# Designing a minibinder against TsaE

The target is tRNA threonylcarbamoyladenosine biosynthesis protein TsaE from Candidatus Falkowbacteria, possibly a single domain of it.

Target sequence: MKIVTNSEQETLDFARKFVLELKGGEVFLLEGNLGAGKSVFVRGVAMGLGVKKNITSPTFVIMKVYDVAKHDKIKKLVHIDAYRVEADDLFQIGLEEYLNDPETVVFIEWGEKVAKDLKKYKFKTIKIEHQDNLREINIQ

Starting binder sequence: KKNIYDRFTEEEWKKAAYDFALDVADYLGEPEKYAEKLASNKEFFNFAKKFVKLYAKEKGILTDKTLKELLEETKDELKDFIEKIKKQ

A model of the two together, with the target as the first chain:
């Protein structure tokens, strides 16, 4: 799937609608340059899932786990920023319990850094490229 | 083991301090507007930076669980900061 957005709001709106494609157990590795819109995409997904808490960047708490209010099967949204950590760090703090869990969806920013360590799990890639005023979003 | 927080830039700490202030306001049942005042308070910024580093040295990479523990251990100090900014 490949789309182009012309603003941050369009990226939020797309990500909100993308929730309709989620069945539970998905793991998404977000790729893209700094400022490409990875966190914006996750915020849009969280809005579509009815997450009630403030959606904060996973800066000093590297893995954030949110309760989902608006989905038949998905009960947890996990948001990770892998920029400053390795896969072993994520496993030590409990990532494995969420991977491919049918009631959970996982989004990993800078996910390319840990893709090799996740080979035995099912995952998809979301590539976000920012050029000028446009964002190109490619979901495998 | 390793401490990722030793490598944070000053800009990254400013962003983290704001996120922490939101967590503090939520934890104490205070309006979000006080998180903005906390994050701009120099004493709170230095307190948060110090205790995040100290906790991460003992606990490793912070999680939602260890964040809750940090908030509990510093609850009295956090209440004092909130009361100070309410009077301003």
């Amino acid at each position: 799937m490949k789309i182009v957005t012309n603003s941050e709001q369009e990226t939020l709106d797309f990500a909100r609608k993308f929730v309709l494609e989620l069945k539970g157990g998905e793991v998404f590795l977000l790729e893209g340059n700094l400022g490409a819109g990875k966190s914006v995409f996750v915020r849009g997904v969280a809005m579509g899932l009815g997450v009630k808490k403030n959606i904060t960047s996973p800066t000093f708490v590297i893995m954030k786990v949110y309760d989902v209010a608006k989905h038949d099967k998905i009960k947890k949204l996990v948001h990770i920023d892998a920029y400053r950590v390795e896969a072993d760090d994520l496993f030590q703090i409990g990532l494995e319990e969420y991977l491919n869990d049918p009631e959970t969806v996982v989004f990993i920013e800078w996910g390319e850094k840990v893709a090799k360590d996740l080979k035995k799990y099912k995952f998809k890639t979301i590539k976000i490229e920012h050029q000028d005023n446009l964002r190109e979003i490619n979901i495998q | 083991k390793k401490n990722i927080y030793d490598r944070f830039t000053e800009e990254e700490w400013k962003k983290a301090a704001y996120d922490f202030a939101l967590d503090v306001a939520d934890y104490l049942g205070e309006p979000e507007k006080y998180a903005e005042k906390l994050a701009s308070n120099k004493e709170f910024f230095n307190f948060a930076k110090k205790f995040v580093k100290l906790y991460a040295k003992e606990k490793g990479i912070l999680t939602d669980k260890t964040l809750k523990e940090l908030l509990e251990e510093t609850k009295d100090e956090l209440k004092d900061f909130i009361e100070k900014i309410k009077k301003q």

Every structure and effect on binding below is a computed prediction, and none has been measured.

## Helix 3, helix 1 and the N-terminal loop

Problem: How is the Phe51Gln design predicted to fare against the target, compared with the starting binder?

Solution: It fares better and becomes the current lead. Position 51, in binder helix 3, makes no steady target contact as either phenylalanine or glutamine. Elsewhere, binder Arg7 gains hydrogen bonding with target Arg84, while binder Ile4 loses its packing against target Ile62. Any benefit is presumably indirect, since no contact at position 51 explains it.

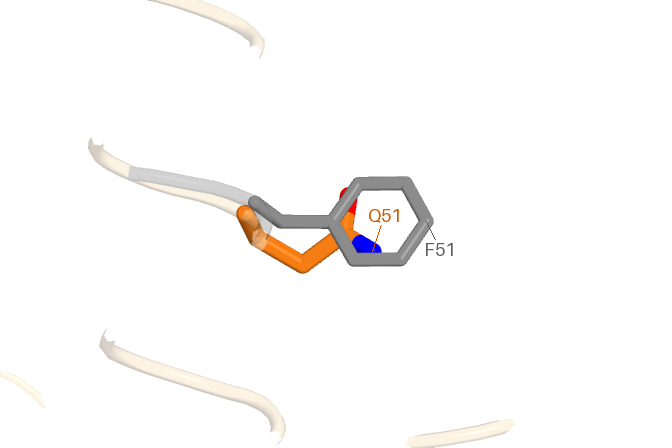
Phe51Gln, with no target residue close enough to draw; in the close-ups the old side chain is gray, the new one orange and target residues blue. These views use one predicted model apiece and draw its polar contacts as dashes; the discussion ignores those that don't recur across predictions.

Problem: Is Lys15Asn expected to let the binder engage the target more strongly?

Solution: No, about as strongly, so the current lead stays. Lys15, in binder helix 1, rests against target Thr59, whereas the shorter asparagine has no steady partner. Binder Asp19 loses its hydrogen bond to Thr59 too, but packing appears with target Asn54, Ser57 and Ile62. These changes may offset one another, and the lysine seems dispensable.

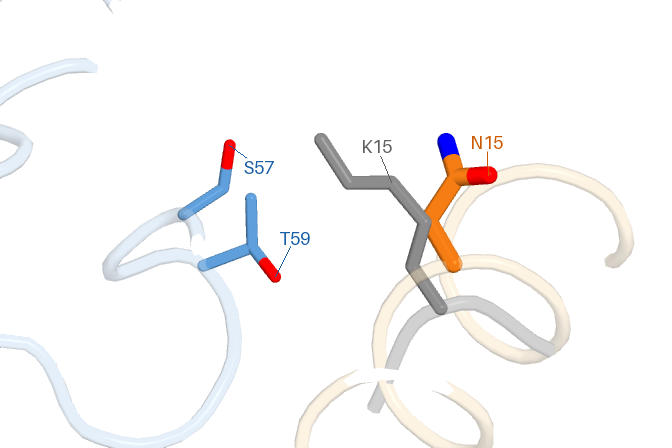
Lys15Asn, with target Ser57 and Thr59.

Problem: Good or bad for predicted binding: Ile4Val?

Solution: Bad, and the current lead keeps isoleucine. In the binder's N-terminal loop, Ile4 packs against target Val85. Valine keeps that contact and adds target Arg84, while binder Leu22 picks up target Thr56. The contacts therefore do not explain the decline, though valine is one carbon smaller and may fill the space less well.

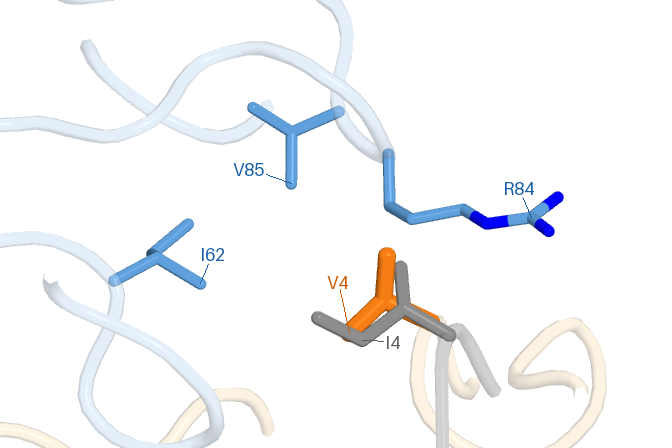
Ile4Val, with target Ile62, Arg84 and Val85.

## Helix 4 and the loop leading into it

Problem: Would the Leu62Phe design be predicted to outcompete the current lead for the target?

Solution: Yes, plausibly it would, and it becomes the current lead. Binder Leu62, in the loop before helix 4, touches only target Phe60. Phenylalanine reaches both Phe60 and target Val61, and its backbone forms a hydrogen bond with the backbone of target Ile62. The larger ring probably covers this hydrophobic patch better and seats the loop against the target chain.

Binder Ile4 also gains packing on target Ile62 and Arg84, and binder Asp64 on target Lys64. Binder Arg7 gives up its hydrogen bonding to Arg84, and binder Lys15 leaves target Thr59.

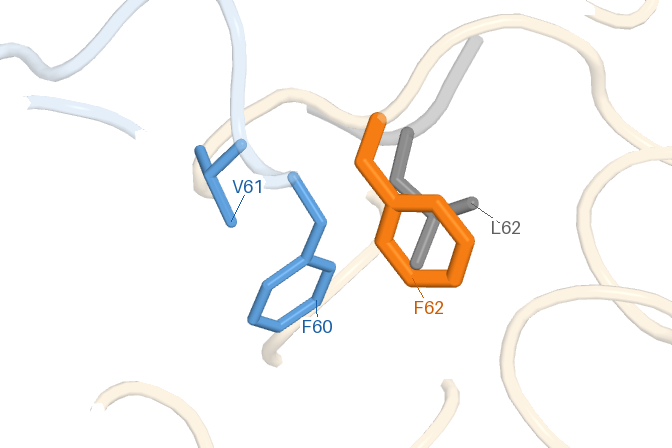
Leu62Phe, with target Phe60 and Val61.

Problem: If the current lead acquires Leu78Val, which way does predicted binding move?

Solution: Probably nowhere, and the substitution is not kept. Position 78 lies in binder helix 4, where neither leucine nor valine has a steady target contact. Trimming a hydrophobic side chain here appears to leave the interface undisturbed.

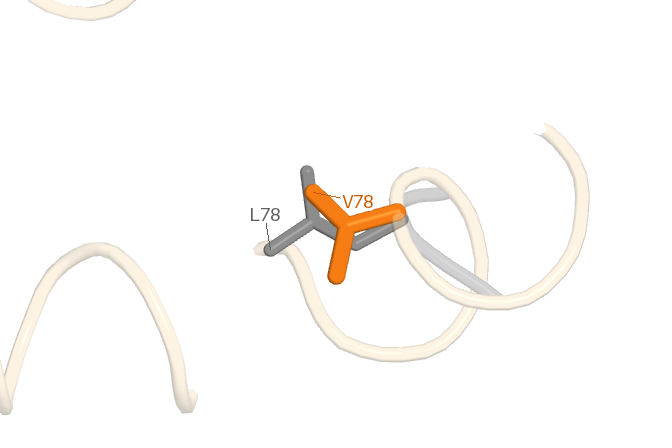
Leu78Val, with no target residue near enough to be shown.

## Helix 1 and its partners across the interface

Problem: How does a design with both Asp19Asn and Leu67Arg compare with the current lead in the predictions?

Solution: It fares far worse, and both substitutions are dropped. In the current lead, Asp19 of helix 1 hydrogen-bonds to and packs against target Thr59, while Leu67 of helix 4 lies on target Phe60 and Val61. The new design cannot be placed on the target with confidence, so its contacts are unknown. Asparagine removes a negative charge, and arginine brings a long, charged side chain to a hydrophobic patch. Either could be responsible.

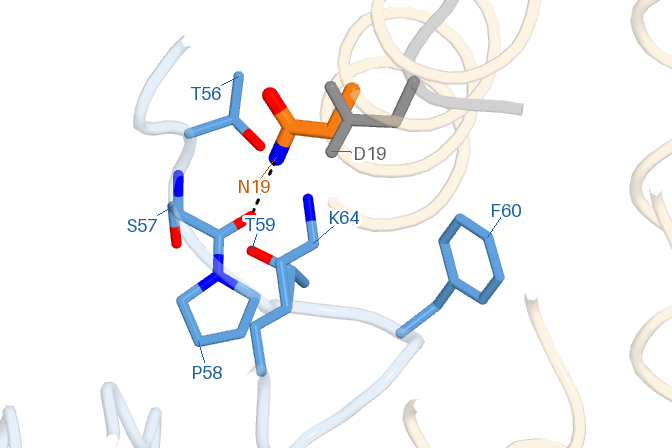
Asp19Asn, with target Thr56, Ser57, Pro58, Thr59, Phe60 and Lys64.

Problem: Will Glu12Asp together with Phe20Ser strengthen the binder's modelled hold on the target?

Solution: No, the hold is far weaker, and the current lead stands. Both positions are in helix 1. Aspartate keeps the salt bridge that Glu12 makes with target Arg84 and adds packing there. Serine only grazes target Phe60, which binder Phe20 packs against. Binder Phe62 also loses its backbone hydrogen bond, and binder Ile4 its contact with Arg84. Losing the aromatic ring is the likelier cause, but the two substitutions are not tested separately.

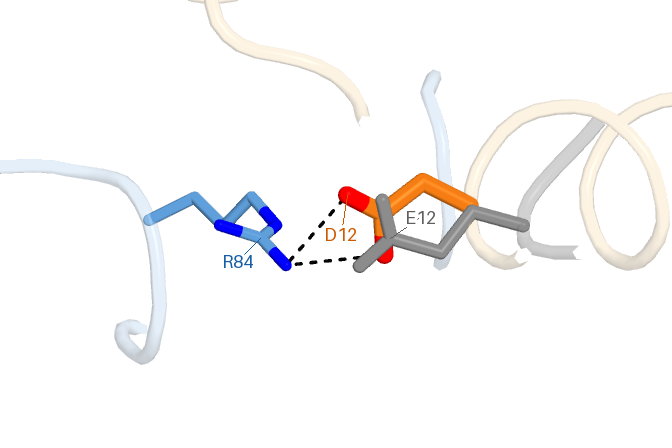
Glu12Asp, with target Arg84.

Problem: Is Ala16Asp good or bad for computed binding?

Solution: Bad, so alanine stays. Ala16, in helix 1, sits against target Phe60. Aspartate keeps that contact and adds a hydrogen bond to target Thr59 and a salt bridge to target Arg84, although binder Ile4 loses its packing on Arg84. A carboxylate pressed against an aromatic ring must shed water, which may cost more than the new polar bonds repay.

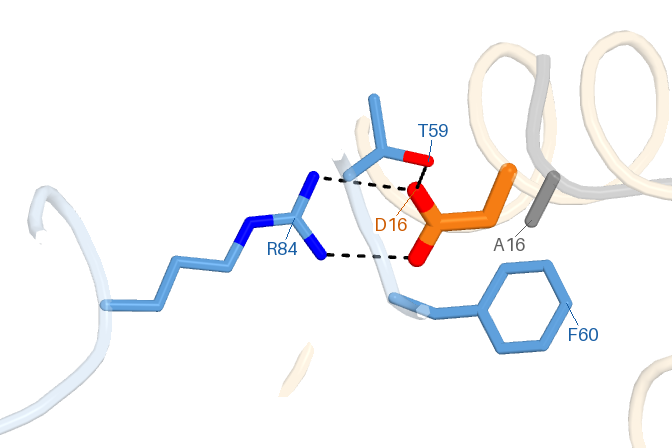
Ala16Asp, with target Thr59, Phe60 and Arg84.

Problem: Would a design carrying Tyr5Phe and Arg7Tyr be expected to outcompete the current lead?

Solution: No, plausibly it would lose by a wide margin, and neither substitution is kept. Both lie in the N-terminal loop. Tyr5 packs on target Phe60 and hydrogen-bonds to its backbone. Phenylalanine, lacking the hydroxyl, keeps only the packing. Position 7 just brushes target Arg84 as either residue.

Binder Ile4 also loses packing on target Val85, and at target Thr59 binder Lys15 packs in place of Asp19. The missing hydrogen bond is a reasonable suspect, though Arg7Tyr may contribute.

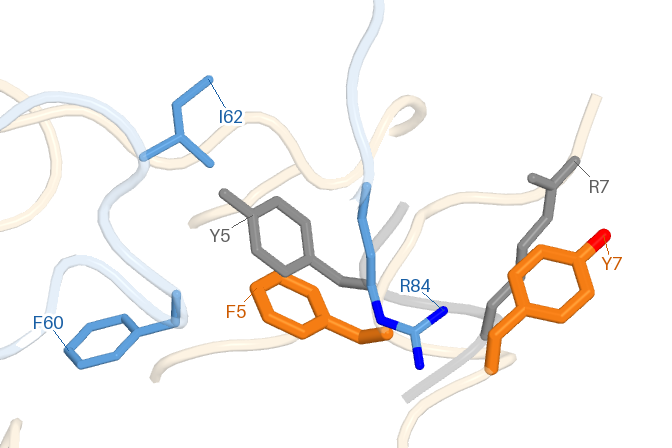
Tyr5Phe and Arg7Tyr, with target Phe60, Ile62 and Arg84.

Problem: Suppose the current lead takes on Asp19Leu. In which direction does predicted binding go?

Solution: Downward, most likely, so aspartate remains. Binder Asp19 hydrogen-bonds to target Thr59 and packs against it. Leucine, whose side chain cannot form hydrogen bonds, touches target Thr56 instead. This single substitution suggests that a polar partner for Thr59 is worth more here than hydrophobic bulk.

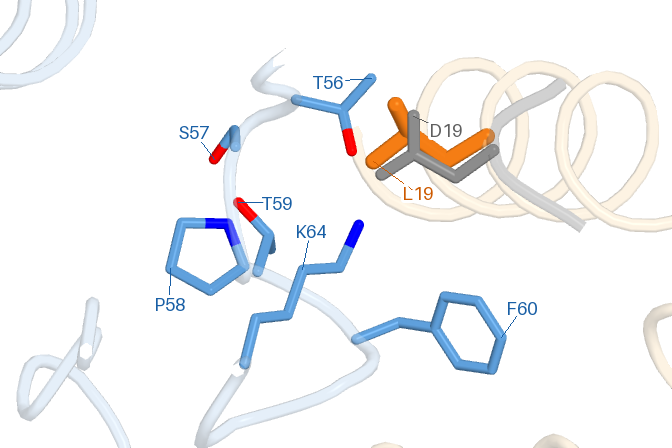
Asp19Leu, with target Thr56, Ser57, Pro58, Thr59, Phe60 and Lys64.

## The binder's loops

Problem: Briefly, how is the Ile61Tyr design predicted to fare beside the current lead?

Solution: It fares far worse and is set aside. Binder Ile61, in the loop before helix 4, packs against target Ile62, Val85 and Asp89. Tyrosine keeps these, reaches target Ile93 and hydrogen-bonds to Asp89, while binder Ile4 loses contact with target Ile62. The contacts alone do not account for so large a fall. The long, flat ring may crowd a site that suits a compact, branched side chain.

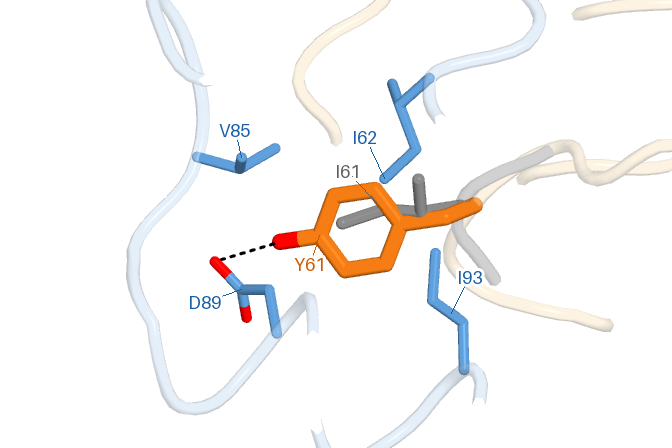
Ile61Tyr, with target Ile62, Val85, Asp89 and Ile93.

Problem: Is the binder expected to engage the target more strongly with Phe8Asp?

Solution: No, far less strongly, and the current lead is unchanged. From the N-terminal loop, Phe8 packs against target Phe60 and Arg84. Aspartate makes no steady contact, even with the oppositely charged arginine. Binder Asp6 and Arg7 pick up Arg84 and binder Leu22 meets target Thr56, but binder Phe62 loses its backbone hydrogen bond. A short, charged side chain probably fits poorly in this nonpolar space and unsettles the wider interface.

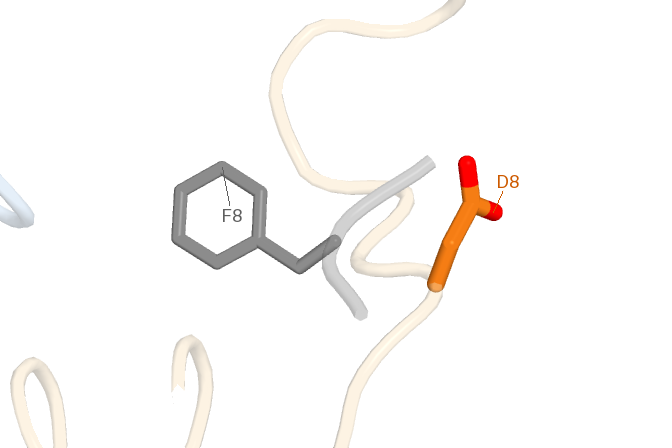
Phe8Asp, with the old binder laid onto the new pose and no target residue close enough to draw.

Problem: For modelled binding, is Lys2Glu good or bad?

Solution: Neither, and the current lead keeps lysine. Near the binder's N-terminus, Lys2 forms a salt bridge with target Glu86 in the starting design, but hardly reaches it in the current lead. Glutamate has no steady contact, and binder Glu12 gains packing on target Arg84. Reversing the charge probably matters little because the pairing with Glu86 is already marginal.

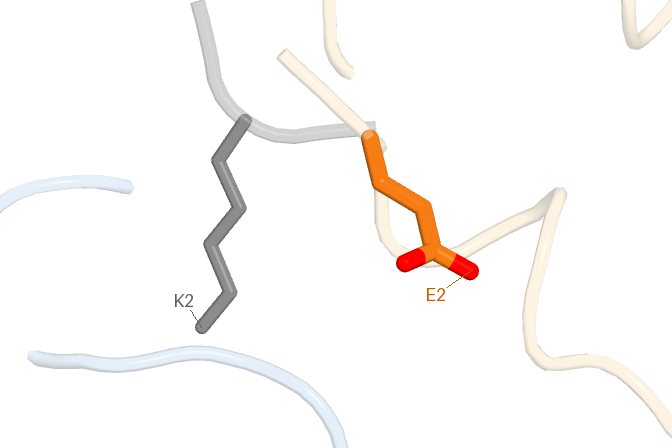
Lys2Glu, with the old binder overlaid on the new pose and no target residue within drawing range.

## Around target residues 59 to 65

Problem: With Asp64Thr and Leu67Val, would the binder be predicted to outcompete the current lead?

Solution: Yes, plausibly it would, and both substitutions enter the current lead. They sit early in helix 4, facing a target strand and the loop before it. Binder Asp64 packs on target Lys64 and hydrogen-bonds to the backbone of target Val65. Threonine keeps the Val65 bond and trades the packing for a backbone-to-backbone hydrogen bond with target Met63.

Valine at binder position 67 covers target Phe60 and Val61 as leucine does, and binder Asp19 gains packing on Phe60. The smaller valine may let the backbones approach more closely, or threonine may suit the strand better. The credit belongs to the pair.

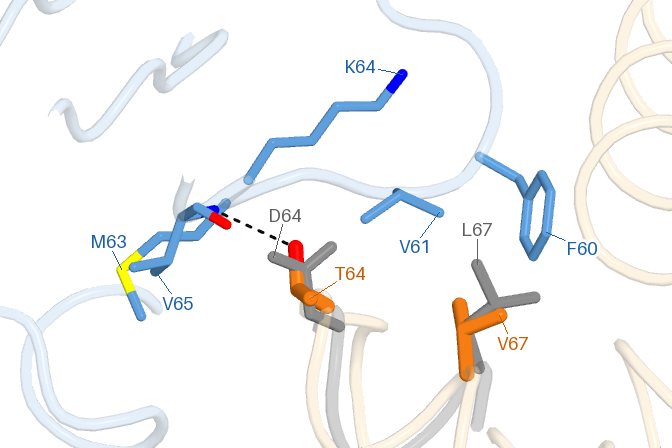
Asp64Thr and Leu67Val, with target Phe60, Val61, Met63, Lys64 and Val65.

Problem: If Phe8Met and Asp19Glu both enter the current lead, where does predicted binding move?

Solution: It probably stays flat, and neither is adopted. Binder Met8 only skims target Arg84 and lacks the ring's contact with target Phe60. Binder Glu19 keeps the hydrogen bond to target Thr59, and its extra length brings hydrogen bonds to the backbone of Thr59 and Phe60, packing on target Val61 and a salt bridge with target Lys64. Binder Glu32 also hydrogen-bonds to target Asn54. These gains may mask a loss at position 8, or uncharged methionine may simply be tolerated where aspartate is not.

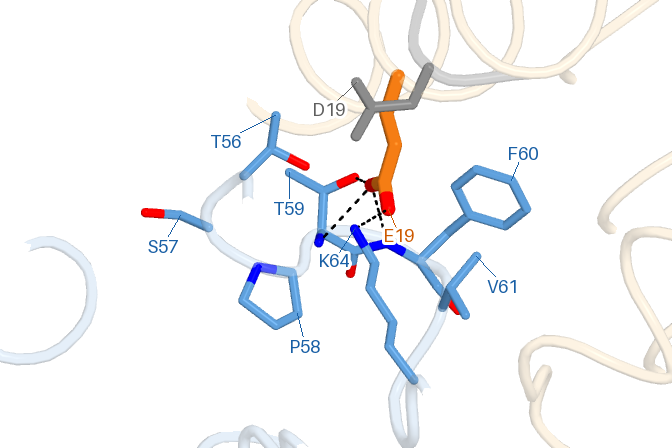
Asp19Glu, with target Thr56, Ser57, Pro58, Thr59, Phe60, Val61 and Lys64.

Problem: How is a design with Asp19Glu and Ser40Lys predicted to fare against the current lead?

Solution: About equally, so the current lead stays. Binder Glu19 again bonds to target Thr59, the Phe60 backbone and Lys64, and binder Glu12 gains packing on target Arg84. Position 40, in binder helix 2, has no steady target contact as serine or lysine. Glutamate's richer contacts bring no clear gain in either pairing, which suggests that aspartate already supplies what position 19 needs.

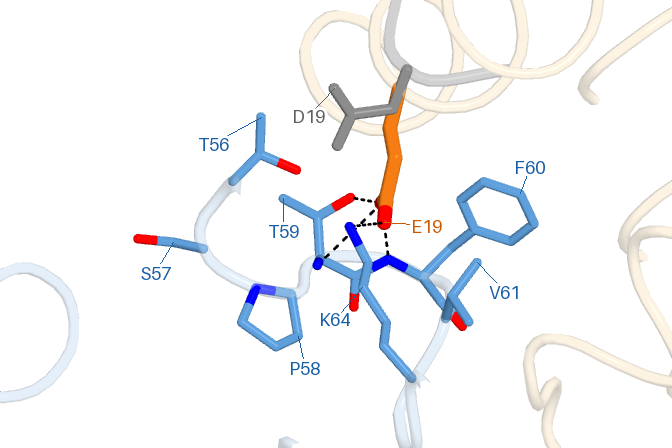
Asp19Glu, shown beside target Thr56, Ser57, Pro58, Thr59, Phe60, Val61 and Lys64.

## The whole interface

The best design carries Phe51Gln, Leu62Phe, Asp64Thr and Leu67Val. It is predicted to bind far better than the starting binder, and its interface is modelled with confidence.

Final binder sequence: KKNIYDRFTEEEWKKAAYDFALDVADYLGEPEKYAEKLASNKEFFNFAKKQVKLYAKEKGIFTTKTVKELLEETKDELKDFIEKIKKQ

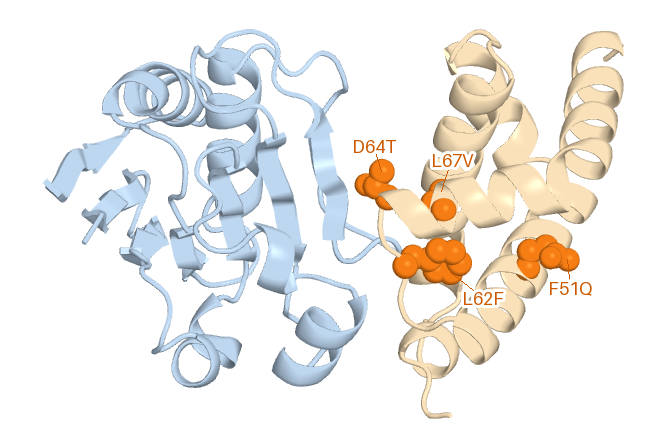
The final complex, with the target pale blue, the binder pale orange and side chains that differ from the start as orange spheres.

The predictions favor a largely hydrophobic enclosure around target Phe60, built from binder Tyr5, Phe8, Ala16, Phe20, Val52, Phe62 and Val67. They prefer phenylalanine to leucine at binder position 62, and a small nonpolar residue at 16. Against target Ile62 and Val85, they favor isoleucine at binder positions 4 and 61.

The favored designs also have well-placed polar groups: the binder's Tyr5 hydroxyl at the target Phe60 backbone, an acid at 19 for target Thr59, and an acid at 12 for target Arg84. Binder Phe62 and Thr64 hydrogen-bond along the target backbone at Ile62, Met63 and Val65.

The predictions argue against aspartate at binder positions 8 and 16, valine at 4, leucine at 19 and tyrosine at 61. Serine at 20, arginine at 67, asparagine at 19 and loss of the Tyr5 hydroxyl are suspect, though each appears only in a pair. Positions 2, 15 and 78 tolerate the changes tried. On this target, the predictions seem to reward a good fit more than extra contacts.